# Antibody substitutions against a helix-turn-helix protein

A lone tryptophan sits among leucines, a valine and polar neighbors in the binding site of this target, a helix-turn-helix domain-containing protein from Actinomycetes. The binder is an antibody Fv. All structures and outcomes here are computed, and none has been checked by experiment.

Target: MNSERLSGLGLEPVLTTSELAEYLGVHVQAIYDLRTDGRGPAGMRVGREIRYRVSDVIRWLDGIHESQAVPAFGGEA

Starting antibody: VH: QVQLQQPGAELVKPGASVKVSCKASGYIPIVHVFYWVKQRPGQGLEWIGRINPILGIINYNQKFKGKATLTVDKSSSTAYMQLSSLTSEDSAVYYCAIMFMIGAIRNEYWGQGTSVTVSS VL: DIVMTQSQKFMSTSVGDRVSVTCKASQNINNYLAWYQQKPGQSPKALIYSATNRYSGVPDRFTGSGSGTDFTLTISNVQSEDLAEYFCQQSYSETETFGAGTKLELK

Predicted starting complex, target first:
Amino acid sequence: MNSERLSGLGLEPVLTTSELAEYLGVHVQAIYDLRTDGRGPAGMRVGREIRYRVSDVIRWLDGIHESQAVPAFGGEA
Amino acid sequence: QVQLQQPGAELVKPGASVKVSCKASGYIPIVHVFYWVKQRPGQGLEWIGRINPILGIINYNQKFKGKATLTVDKSSSTAYMQLSSLTSEDSAVYYCAIMFMIGAIRNEYWGQGTSVTVSS
Amino acid sequence: DIVMTQSQKFMSTSVGDRVSVTCKASQNINNYLAWYQQKPGQSPKALIYSATNRYSGVPDRFTGSGSGTDFTLTISNVQSEDLAEYFCQQSYSETETFGAGTKLELK
């Protein structure tokens, strides 16, 4: 299946735990800790591995952002 | 383009503390990290620690636990590093850096450095 | 702590040559390896992340390779502006560490 056909299917990108950790700027252990504490983004079990939909990560980040008093960053719209 | 502004120099006495600022300007995504690096004259780079403001996660090099304290003022996009109980070994240039992802593209920007001089 | 060893402190080369800067980790760090360039009197500049990925604006003559414990930064077609010190850095552990650096000198 080539990349053009996959794009036509509308498949959402998913992240590995290491990719999520890189995106968040944390170590992989922090992702595992968040998941263990029930404070992390929703994950999908694929075999023995966990994958994270980008949309679930964004929703999770939005939840953290909304639950905190949102400080005004100079560059944030 | 993101720019990081640090004070150019800090002259401090032994035993005192200093708080070095690192103000980020430009567009900065909500998810980002600041980190700090020490460089003594003619020496290599030594990683001090990093802080993830949205998650509240801070990691320190063990050598700097108790020496350095990292904080962020989210409202002004300013990272701070406080160095305590200063000695001559703390005289160095201190860099701040900011890292974030836009999509799959990693972005990293560095301040010009703050020269901290500890002298009696 | 993970020790990052850059076995050569100095390397001499000529414009147009190919040079390879090496970095060895004291344990497996997968691909959590970055390369930095620092010119005299300047702050470091990030060149490579995740062992092989160039940052935007980094010339394609800079190539990162390796994984696990052995990593290489290759500069093809060396230019005079490439005179700098090069550092590797691991981000595999919670305490990130730099190599001691390799100074590239032109003959």

Numbering is sequential along each chain. Antibody residues are marked heavy or light, and unmarked ones belong to the target. Each trial modifies the incumbent, the best design so far, and is compared with it.

## Heavy Ile30Leu and heavy Asn52Gly

What happens with leucine in CDR-H1 and glycine in CDR-H2?

Prediction: The pair scores below the starting design and is dropped. Originally, heavy Ile30 rests against His65, while heavy Asn52 touches Val26 and hydrogen-bonds to the Leu24 backbone. The variant cannot be placed reliably. Losing that bond may matter, but this trial isolates neither substitution.

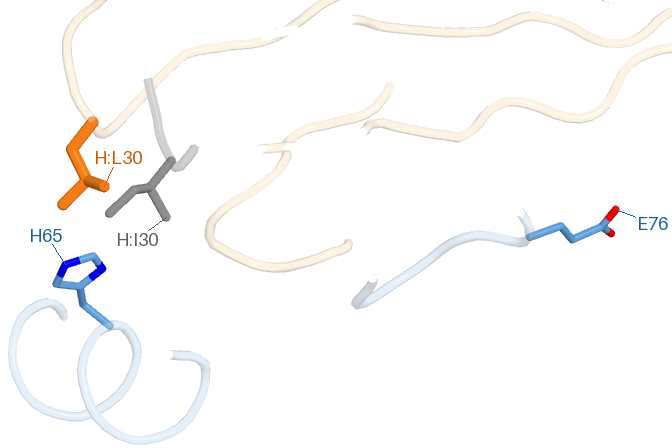
Heavy Ile30Leu near His65 and Glu76, with the old side chain gray, the new one orange and target residues blue. These views use one predicted model apiece and draw its polar contacts as dashes; the text goes by what most predictions agree on, which may be fewer bonds.

## Light Tyr92Pro

How does proline fare in CDR-L3?

Prediction: Predicted binding is about the same, so the incumbent stays. Light Tyr92 only grazes His27, and proline makes no lasting contact. Although the pose shifts, the ring seems to contribute little.

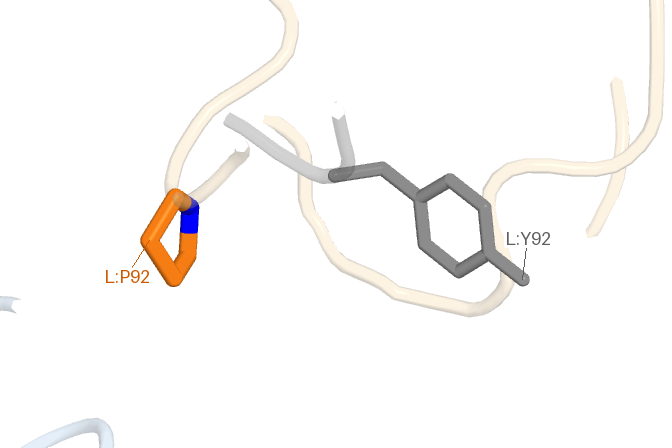
Light Tyr92Pro, with the old binder overlaid on the new pose and no target residue close enough to draw.

## Heavy Met101Phe

What does an aromatic ring do in CDR-H3?

Prediction: The variant is a better predicted binder and becomes the incumbent. Heavy Met101 touches Tyr23, whereas phenylalanine lies against both Glu22 and Tyr23, its flat ring probably covering this helix more fully. Elsewhere, hydrogen bonds appear between light Ser50 and Glu22 and between the heavy Ile54 backbone and Gln68.

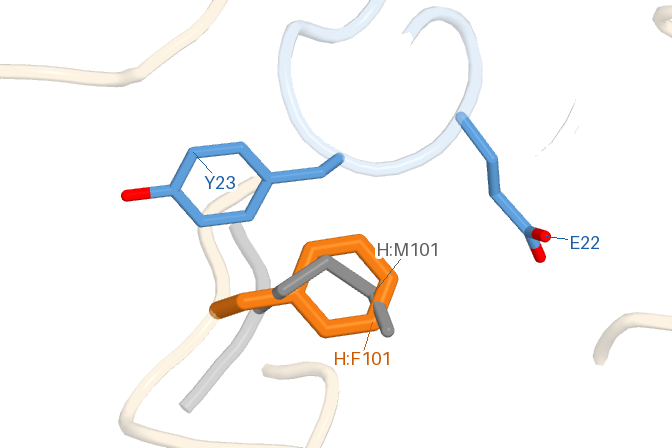
Heavy Met101Phe beside Glu22 and Tyr23.

## Light Thr52Ser and light Thr95Ser

Does trimming a methyl group from both CDR-L2 and CDR-L3 matter?

Prediction: The pair scores level with the incumbent and is not kept. Neither position engages the target consistently, before or after. Light Tyr49 gains contact with Glu22, without evident benefit.

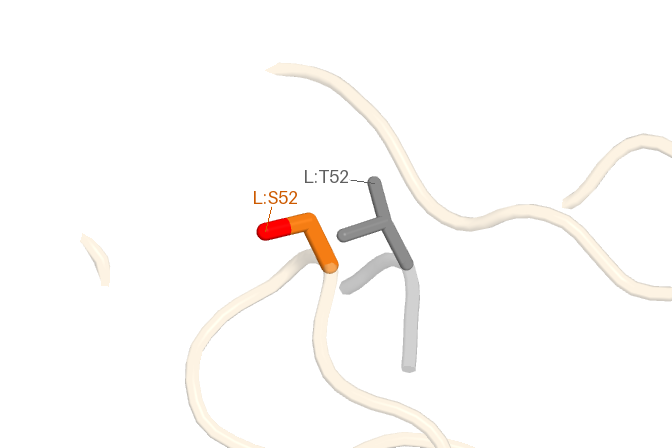
Light Thr52Ser, with no target residue near enough to show.

## Heavy Ile54Phe

How does an aromatic ring fare in CDR-H2?

Prediction: Predicted binding is far weaker, and isoleucine stays. Heavy Ile54 nestles against Ile64 while its backbone hydrogen-bonds to Gln68. With phenylalanine, no dependable pose emerges, perhaps because the ring is too bulky to fit against this helix.

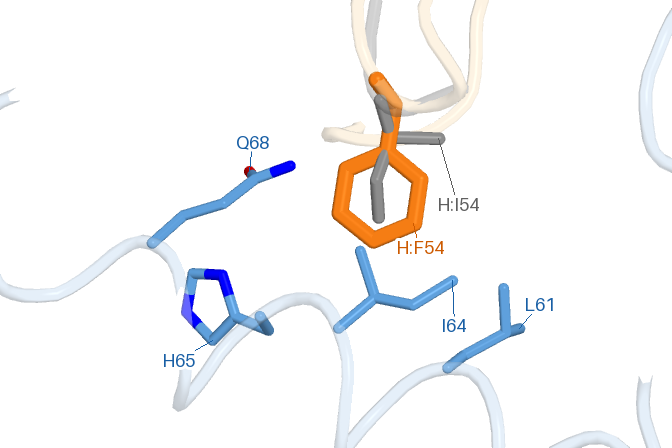
Heavy Ile54Phe among Leu61, Ile64, His65 and Gln68.

## Light Tyr32Phe

What follows from removing a hydroxyl in CDR-L1?

Prediction: The substitution is predicted to be harmless, but is not carried forward. Light Tyr32 brushes Ser18, and phenylalanine meets it more fully. Closer contact with this small polar residue apparently adds little.

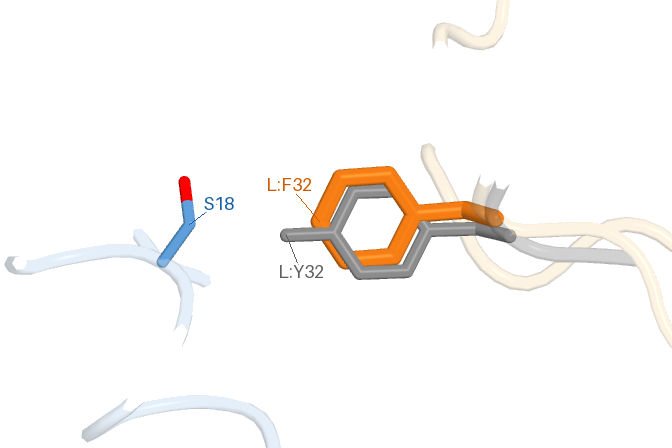
Light Tyr32Phe next to Ser18.

## Heavy Leu55Pro

What does proline do in CDR-H2?

Prediction: The variant scores far below the incumbent and is discarded. Heavy Leu55 leans on the hydrophobic pair Leu24 and Trp60, while the proline variant's placement is uncertain. Proline has less reach and restricts the backbone, either of which could disrupt that fit.

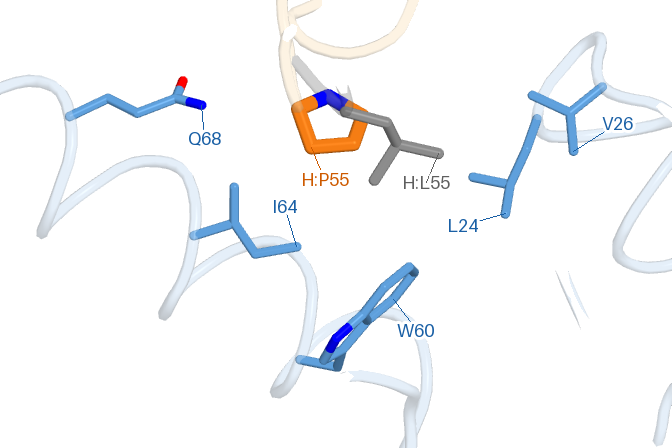
Heavy Leu55Pro overlaid on the earlier pose, near Leu24, Val26, Trp60 and Ile64.

## Heavy Asn52Gln

What if this CDR-H2 amide side chain grows by one carbon?

Prediction: Glutamine outperforms asparagine in silico and joins the incumbent. Both hydrogen-bond to the Leu24 backbone and touch Val26, so the contacts alone do not explain the gain. The extra length may allow a more relaxed bond geometry.

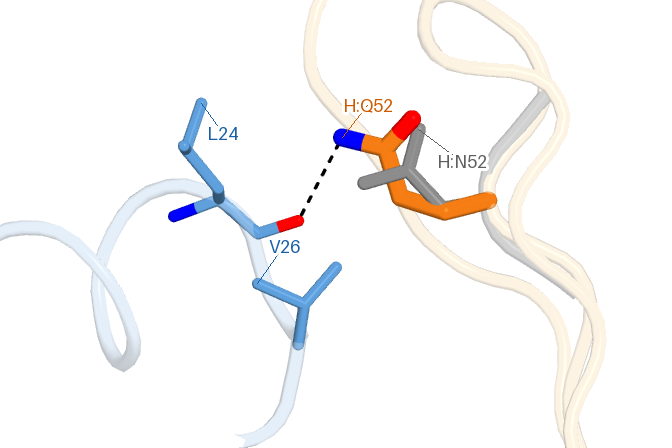
Heavy Asn52Gln beside Leu24 and Val26.

## Heavy Val33Thr

Does exchanging a methyl for a hydroxyl in CDR-H1 make a difference?

Prediction: The substitution is predicted to be helpful and is kept. Heavy Val33 sits against Gly25. Threonine, similar in shape, preserves that contact and adds hydrogen bonds to the backbone of Leu24 and Gly25. Having no side chain, the target's glycine probably leaves this backbone accessible to a small polar group.

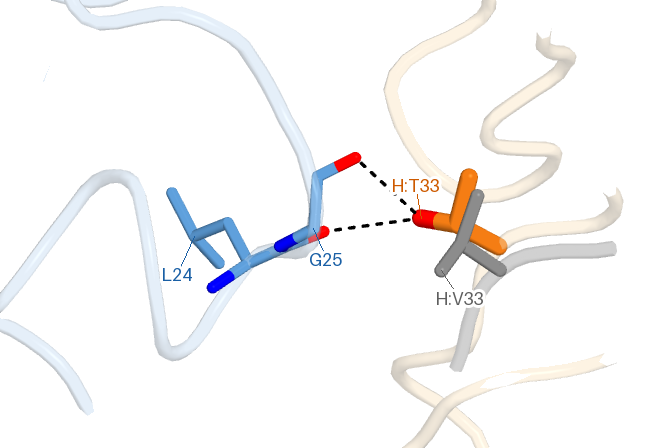
Heavy Val33Thr with Leu24 and Gly25.

## Heavy Ile30Tyr

How does tyrosine compare with isoleucine in CDR-H1?

Prediction: The two score about equally, leaving the incumbent in place. Tyrosine retains the contact with His65 and adds hydrogen bonds to that residue's backbone and to Gln68. However, heavy Ile54 loses touch with Ile64, and heavy Lys74, in the framework, loses its hydrogen bond to Gln68. Gains and losses may cancel.

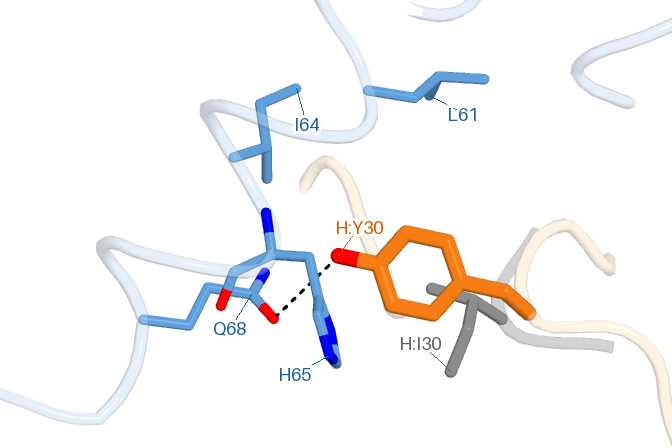
Heavy Ile30Tyr near Leu61, Ile64, His65 and Gln68.

## Heavy Leu55Gln

What happens when an amide replaces the CDR-H2 leucine?

Prediction: The variant is a much poorer predicted binder and is set aside. Leucine contacts Leu24 and Trp60, whereas glutamine yields no trustworthy arrangement. Burying an amide against those side chains would likely cost hydrogen bonds to water with little in return.

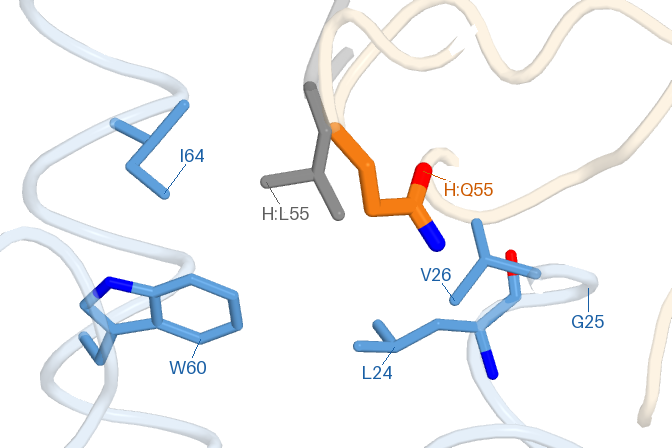
Heavy Leu55Gln superimposed on the earlier pose, near Leu24, Gly25, Val26, Trp60 and Ile64.

## Heavy Phe101Tyr

Does adding a hydroxyl to the CDR-H3 ring matter?

Prediction: Predicted binding is essentially unchanged, and phenylalanine remains. Both rings lie against Glu22 and Tyr23, and tyrosine adds a hydrogen bond to Glu22. That bond may merely repay the cost of displacing water.

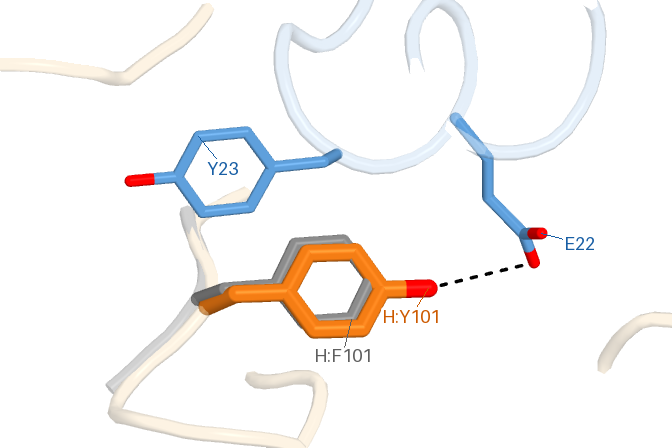
Heavy Phe101Tyr alongside Glu22 and Tyr23.

## Heavy Leu55Asp

How does a negative charge fare in place of the CDR-H2 leucine?

Prediction: Aspartate underperforms severely in silico, so leucine stays. The model no longer settles on a credible complex. A short, charged side chain seems a poor replacement for leucine's nonpolar contact with Leu24 and Trp60.

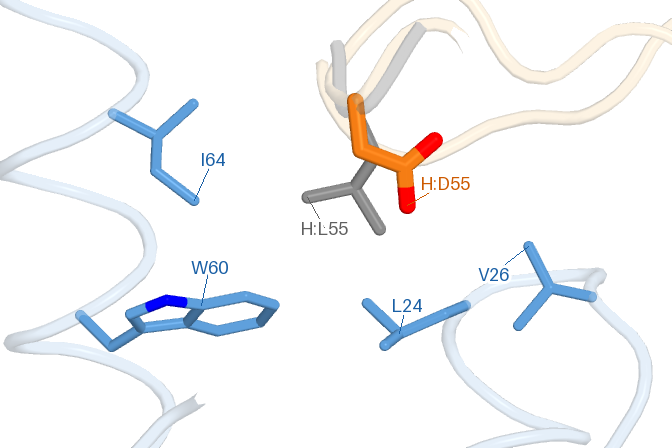
Heavy Leu55Asp laid over the earlier pose, with Leu24, Val26, Trp60 and Ile64.

## Heavy Gln52Ile

What if a branched hydrocarbon replaces this CDR-H2 amide?

Prediction: The substitution is predicted to be very harmful and is rejected. Heavy Gln52 touches Val26 and bonds to the Leu24 backbone, but the variant has no reliable placement. Isoleucine's side chain cannot hydrogen-bond, which suggests that the amide matters and fits the earlier trial involving glycine.

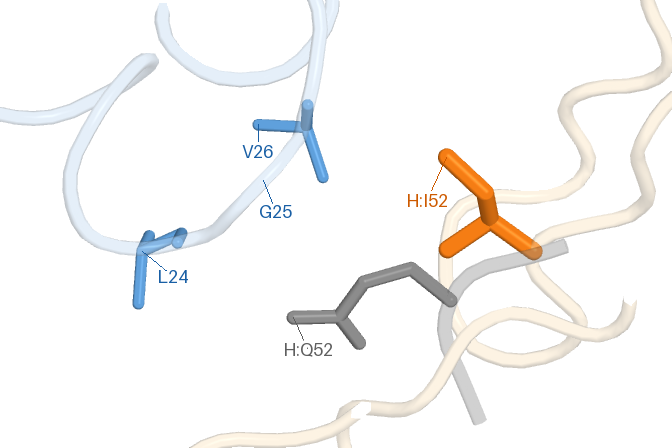
Heavy Gln52Ile near Leu24, Gly25 and Val26.

## Heavy Ile30Tyr and heavy Ile54Leu

What comes of pairing tyrosine in CDR-H1 with leucine in CDR-H2?

Prediction: Predicted binding is stronger, and both substitutions are kept. Heavy Tyr30 retains the His65 contact, reaches Leu61 and hydrogen-bonds to the backbone and side chain of Asp62. Heavy Leu54 preserves the Ile64 contact and the backbone bond to Gln68, and also meets His65. Tyrosine alone makes no clear difference, so leucine appears necessary for the gain, but whether it suffices is untested.

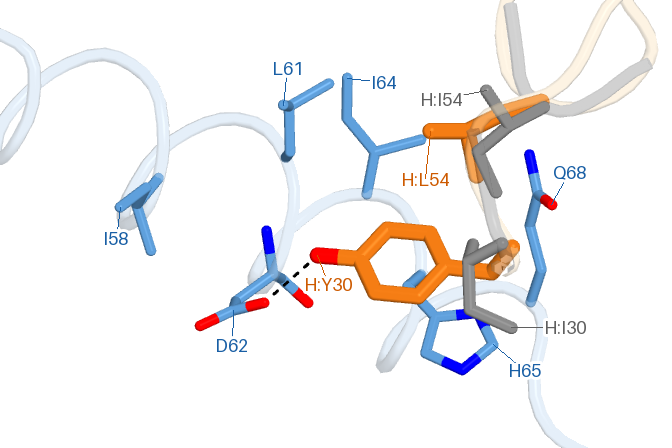
Heavy Ile30Tyr and heavy Ile54Leu with Ile58, Leu61, Asp62, Ile64, His65 and Gln68.

## Which design leads overall?

The last incumbent carries heavy Ile30Tyr, heavy Val33Thr, heavy Asn52Gln, heavy Ile54Leu and heavy Met101Phe. It is a far better predicted binder than the start, with a confidently modelled interface.

Final antibody: VH: QVQLQQPGAELVKPGASVKVSCKASGYIPYVHTFYWVKQRPGQGLEWIGRIQPLLGIINYNQKFKGKATLTVDKSSSTAYMQLSSLTSEDSAVYYCAIMFFIGAIRNEYWGQGTSVTVSS VL: DIVMTQSQKFMSTSVGDRVSVTCKASQNINNYLAWYQQKPGQSPKALIYSATNRYSGVPDRFTGSGSGTDFTLTISNVQSEDLAEYFCQQSYSETETFGAGTKLELK

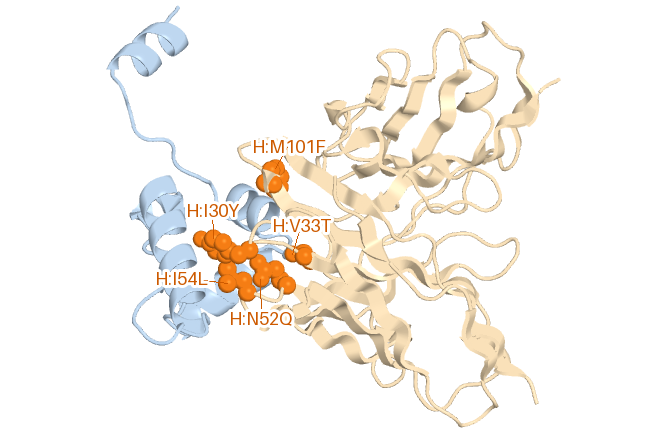
The final complex, with the target pale blue, the binder pale orange and side chains that differ from the start as orange spheres.

## What does this target want from a binder?

The predictions favor an interface carried mainly by the heavy chain. They favor leucine at heavy 55 against Leu24 and Trp60, and an aliphatic side chain at heavy 54 against Ile64, best as leucine paired with tyrosine at heavy 30. At heavy 101, either phenylalanine or tyrosine suits Glu22 and Tyr23.

Along the backbone of Leu24 and Gly25, they favor hydrogen-bonding partners: threonine at heavy 33 and an amide, preferably glutamine, at heavy 52. The final model also has a salt bridge from heavy Arg106 to Glu22 and light-chain contacts with His27 and Gln29, though the light-chain substitutions tried make little difference.

The predictions argue against proline, glutamine or aspartate at heavy 55, phenylalanine at heavy 54, and removing the amide at heavy 52.